# A nanobody against ribonuclease P protein component 1

The target is ribonuclease P protein component 1 from *Archaeoglobus fulgidus*.

Target sequence: MRGRLQGVELIARDWIGLMVEVVESPNHSEVGIKGEVVDETQNTLKIMTEKGLKVVAKRGRTFRVWYKGKIMRIKGDLINFRPEDRIKRGLMMLKRAKGVWI

Starting nanobody, numbered sequentially: EVQLLESGGGEVQPGGSLRLSCAASGFILSESYVSWYRQAPGKQREWVSTIAPNGKIYYAESVKGRFTISRDNAKNTLYLQMSSLRAEDTAVYYCARVRDDDSSPQGYGGELVWGQGTLVTVKP

The predicted pose of the binder on its target:
Amino acid sequence: MRGRLQGVELIARDWIGLMVEVVESPNHSEVGIKGEVVDETQNTLKIMTEKGLKVVAKRGRTFRVWYKGKIMRIKGDLINFRPEDRIKRGLMMLKRAKGVWI
Amino acid sequence: EVQLLESGGGEVQPGGSLRLSCAASGFILSESYVSWYRQAPGKQREWVSTIAPNGKIYYAESVKGRFTISRDNAKNTLYLQMSSLRAEDTAVYYCARVRDDDSSPQGYGGELVWGQGTLVTVKP
Repeated sequence: MRGRLQGVELIARDWIGLMVEVVESPNHSEVGIKGEVVDETQNTLKIMTEKGLKVVAKRGRTFRVWYKGKIMRIKGDLINFRPEDRIKRGLMMLKRAKGVWI
Repeated sequence: EVQLLESGGGEVQPGGSLRLSCAASGFILSESYVSWYRQAPGKQREWVSTIAPNGKIYYAESVKGRFTISRDNAKNTLYLQMSSLRAEDTAVYYCARVRDDDSSPQGYGGELVWGQGTLVTVKP
């Protein structure tokens, strides 16, 4: 229950300032990209890594996210919206995928 | 078109200082993420520093405290002030701009547009 609520919180907020790691991607060379999200658009995350700035699409990727002392695995499709639309659309997708709601 | 031209490289003694410049054209430098990279002989190109549009600055651990990135918006020019130089800083230094195109929902991993590079040699 608590992890589910924190997953909902993540989908409903921007990820600027969060530590993330790409763990699944259609572009295999992106797997392992890890760092702080410094910027976010509708379709992409800009991640500052030890090897410099990386721009990673959200769609089709899965991210490991460090949030409130926990590590969470979130599909980028759930956050592939404009910031203003994100709460509504992301929560609807989460609701349908899990059969559970808040 | 987008162009980046580095200058200011040369030979320097260990512990010395050098200032690199990167003249940008075809884009507004202060509205982009712009970076310095370097490539030593026989090694892969490595990240050195980045400055964000909002002015936030990032450094690789190997150069923190010794290098300072800055920009002059009126001249559309990026700088790298290097100090306390070491033999391992010998490399060709490149400035780079991240291509940020949000037009495709499939995205891409971010392409860099590169300058031609300027050689820095730290002599024993």

Every structure and binding effect described here comes from computation, not measurement.

## CDR1 and the target's strands

The first round applies Y33E/T50G/Y108F to the starting design, the initial template, and the variant comes out far behind in the prediction. In the template, Y33 of CDR1 lies against target V38, D39, K46 and L53 and hydrogen-bonds to D39. T50 of CDR2 meets target M48, while Y108 of CDR3 only grazes the surface. The variant cannot be placed reliably. Swapping a ring for a negative charge beside target D39 is a plausible cause, though not an isolated one.

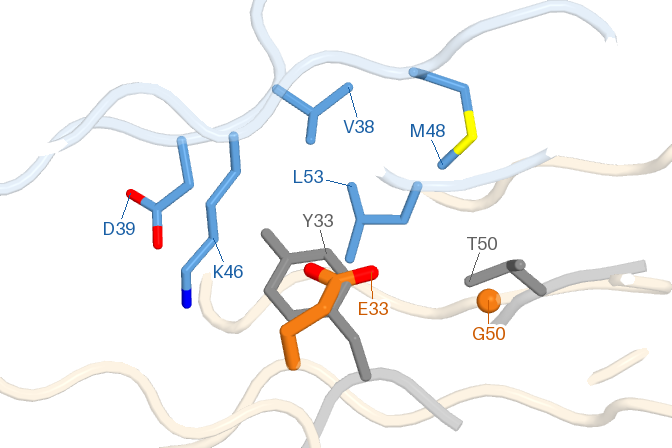
Y33E/T50G near target V38, D39, K46, M48 and L53, with old side chains gray, new ones orange and target residues blue. Only one of the repeated predictions is pictured each time, with dashes for its possible hydrogen bonds; the text counts only contacts that most of the models share.

Y33H/V98M is expected to be a much weaker binder. It alters both the CDR1 ring and the CDR3 valine resting on target L53, and again no dependable complex emerges. Histidine may be too small and polar here, but the methionine could also be responsible.

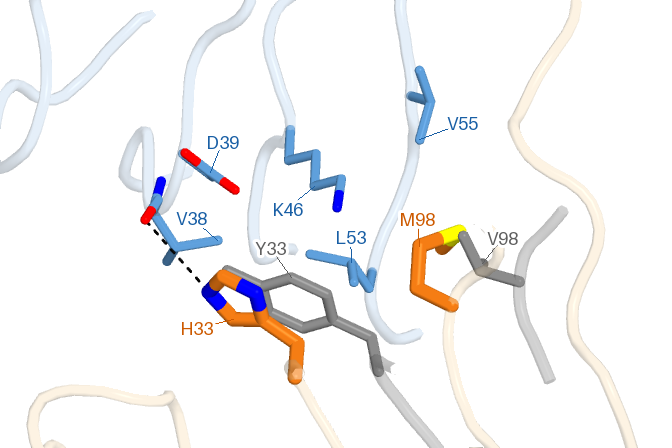
Y33H/V98M beside target V38, D39, K46, L53 and V55.

Y33F/Y108Q outperforms the template in silico and replaces it. F33 retains the packing against target V38, D39, K46 and L53 without the hydrogen bond, suggesting that the ring matters more than its hydroxyl. Q108 gives up the tyrosine's faint touch on target V55, V56 and A57. Either mutation could account for the gain.

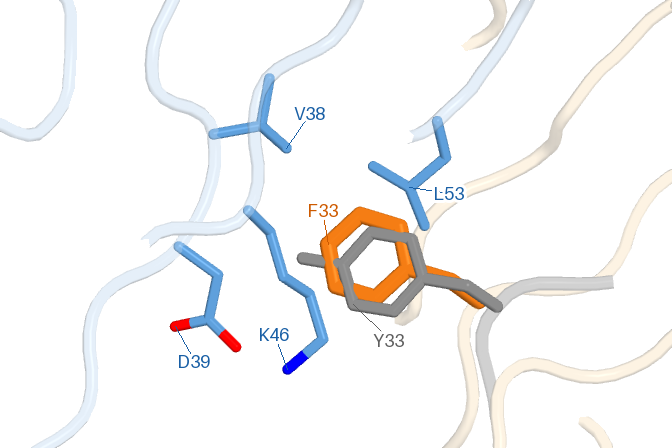
Y33F among target V38, D39, K46 and L53.

## CDR3 around target V55

With D102Y, predicted binding is about unchanged, and the template stays. The aspartate hydrogen-bonds to target loop residues T41 and N43. The tyrosine instead lies along target T44, V55, V56 and A57, bonding to E30 and the V55 backbone. One set of interactions seems to substitute for the other.

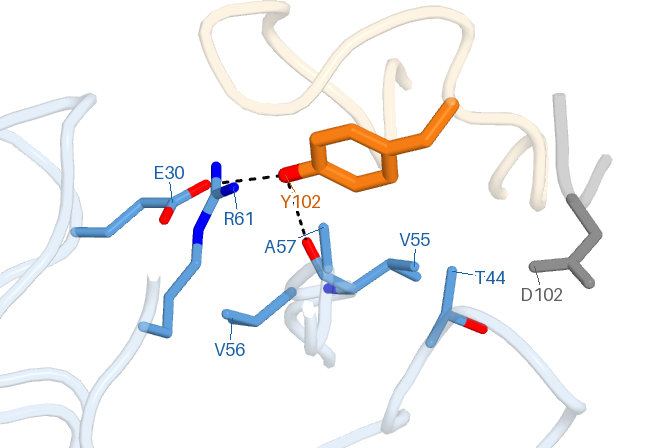
D102Y near target E30, T44, V55 and A57, with the old binder overlaid on the new pose.

The next round, S104P, is predicted to bind more tightly and is carried forward. Serine has no lasting contact, whereas proline rests on target A57. Nearby, binder P105 now meets target V55, and binder D102 engages target Q42. Proline restricts the backbone, so it may hold CDR3 in a shape that fits this surface.

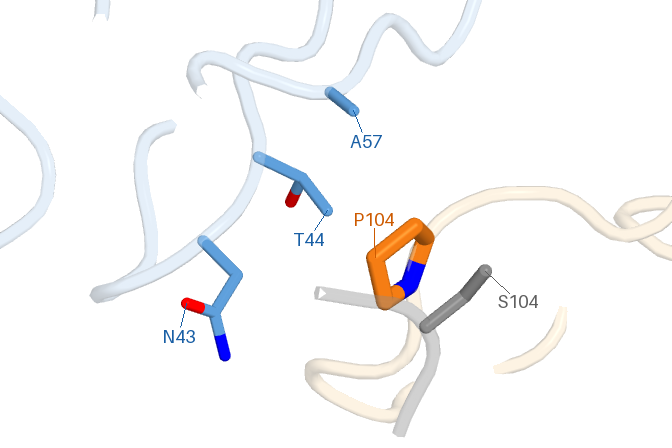
S104P beside target N43, T44 and A57.

E111R probably underperforms in silico and is set aside. Both side chains lean on target V55. Elsewhere, binder D100 gains a salt bridge to target K46, while binder V98 and D102 lose their packing against target K46 and Q42, respectively. Any cost of the charge reversal may therefore be indirect.

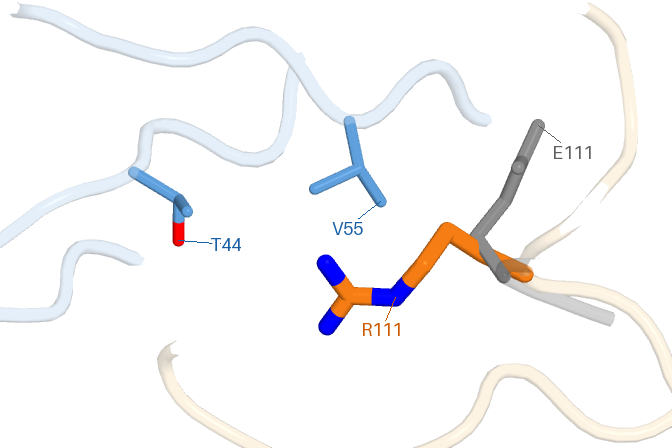
E111R near target T44 and V55.

K56R/E111R/L112W scores slightly above the template and takes its place. In CDR2, R56 preserves the salt bridge to target E36, and in CDR3, R111 stays on target V55. W112 reaches target L53, where leucine had no stable partner, although binder V98 and P104 lose packing. A broad ring against an aliphatic side chain could explain the gain, but it is not tested alone.

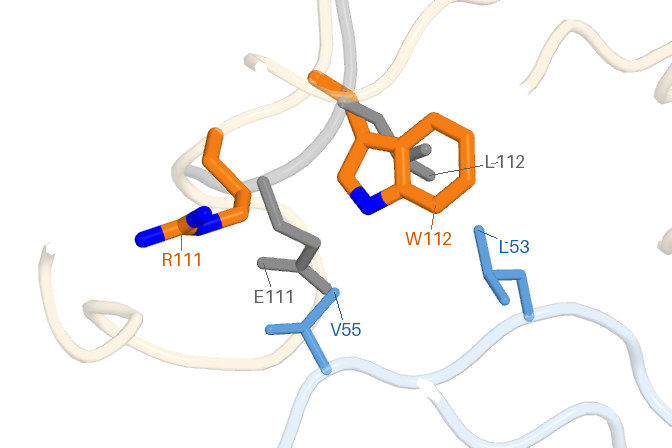
E111R/L112W against target L53 and V55.

For G107T/Q108D the prediction is roughly level, so neither mutation is kept. T107 adds a hydrogen bond from its backbone to target N27. D108 loses the glutamine's glancing contact with target E30 and V55, and binder D102 stops packing against target Q42. These small shifts may cancel.

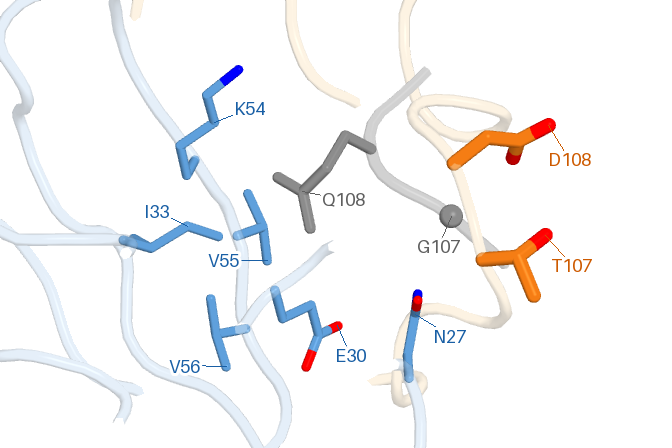
G107T/Q108D near target N27, E30, K54 and V55.

V98L/G109D comes out slightly ahead in the prediction and becomes the template. V98 by now only brushes target K46, L53 and V55, whereas the longer leucine settles against K46 and V55, plausibly filling a gap. Binder position 109 has no persistent contact before or after, though replacing its flexible glycine could also matter.

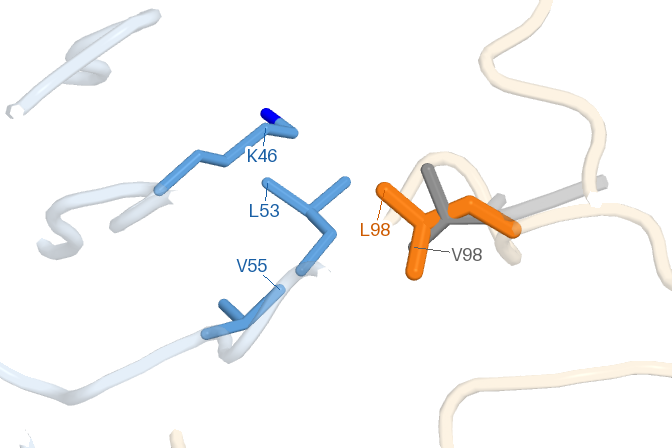
V98L facing target K46, L53 and V55.

## CDR2 over target V38 and M48

Y58F/P105E is expected to be a stronger binder, and both mutations are adopted. Either ring at CDR2 position 58 covers target V38 and M48, a nonpolar patch with no evident need for a hydroxyl. In CDR3, E105 loses the proline's contact with target V55. The contacts do not explain the improvement.

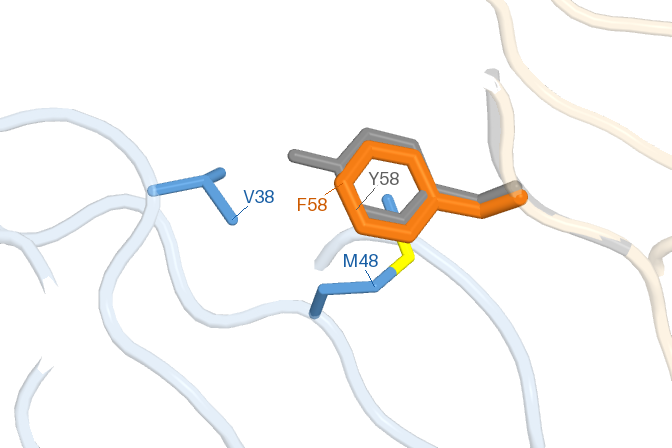
Y58F over target V38 and M48.

F58Y/D102T scores on a par with the template, which is retained. The restored tyrosine covers the same patch, hinting that either ring serves. T102 drops the hydrogen bond to target T41, perhaps offset as binder P104 meets target N43 and binder E105 forms a salt bridge with target R61.

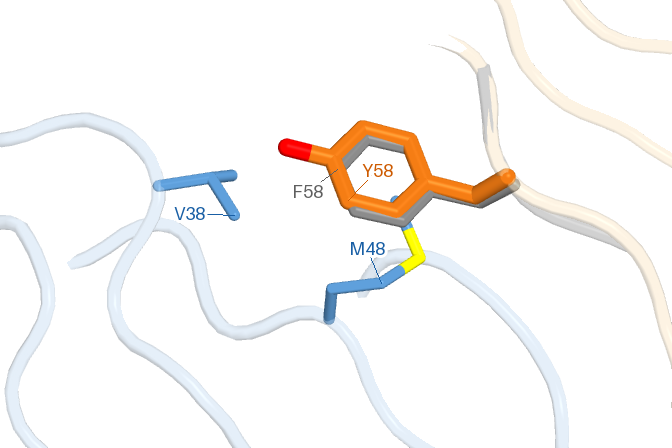
F58Y over target V38 and M48.

## CDR1 and CDR3 across the strand face

V34M/D101N/R111L makes little predicted difference and is not taken up. Binder positions 34 and 101 have no settled target contact in either form. L111 sits on target V55 as arginine does, suggesting that this contact depends on the side chain's hydrocarbon portion more than its charge.

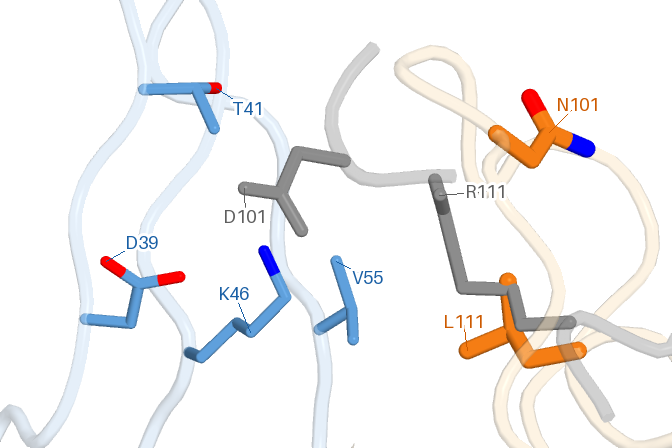
D101N/R111L near target D39, T41, K46 and V55.

In the round with F33W/D102L/R111L, variant and template are about even in silico, and the template stands. W33 keeps target V38, K46 and L53 but not D39, so a larger ring appears tolerated. L102 trades the hydrogen bond to target T41 for packing on V55, which binder L111 also touches.

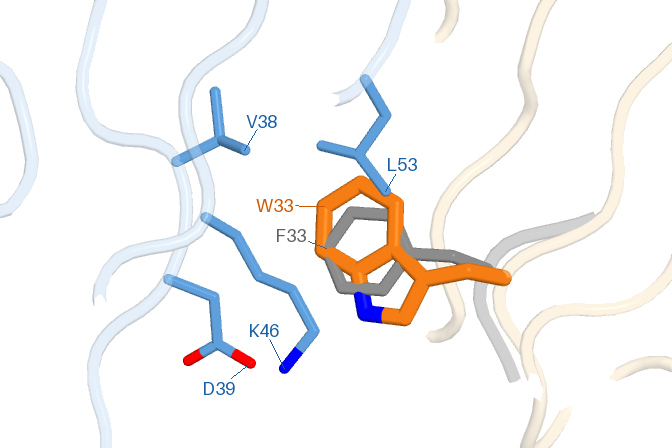
F33W among target V38, D39, K46 and L53.

Q108D alone is predicted to bind about as tightly as the template and is left out. Like glutamine, aspartate lies against target K54 and hydrogen-bonds to the V55 backbone. A new salt bridge between binder D100 and target K46 brings no evident net benefit.

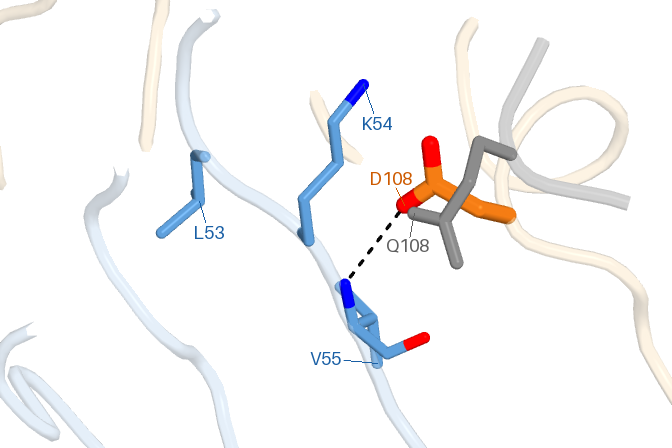
Q108D beside target L53, K54 and V55.

## The interface as a whole

The best design carries Y33F/K56R/Y58F/V98L/S104P/P105E/Y108Q/G109D/E111R/L112W. It is predicted to bind far more tightly than the starting nanobody, through a confidently modelled interface.

Final sequence: EVQLLESGGGEVQPGGSLRLSCAASGFILSESFVSWYRQAPGKQREWVSTIAPNGRIFYAESVKGRFTISRDNAKNTLYLQMSSLRAEDTAVYYCARLRDDDSPEQGQDGRWVWGQGTLVTVKP

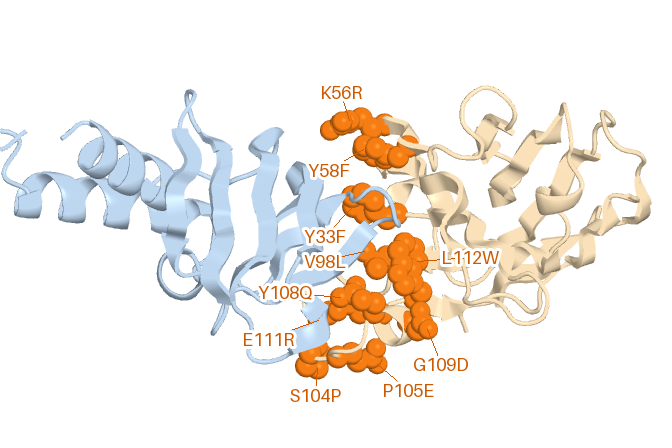
The final complex, with the target pale blue, the binder pale orange and side chains that differ from the start as orange spheres.

The predictions favor a binder that covers the target's strands with aromatic and aliphatic side chains. Binder position 33 suits a hydrophobic ring over target V38, K46 and L53, while binder W47, T50 and an aromatic residue at 58 surround target M48. In CDR3, the favored design sets leucine 98 against target K46 and V55 and tryptophan 112 against L53. Proline at 104 is the only gain traced to a single mutation.

Polar contacts complete the site, with a basic residue at binder position 56 pairing with target E36 and a polar one at 108 bonding to the target's V55 backbone. Binder positions 102 and 111 accept several side chains, and extra salt bridges do not reliably help. The predictions most disfavor combinations that put glutamate or histidine at binder position 33 while also altering the packing residue at 50 or 98.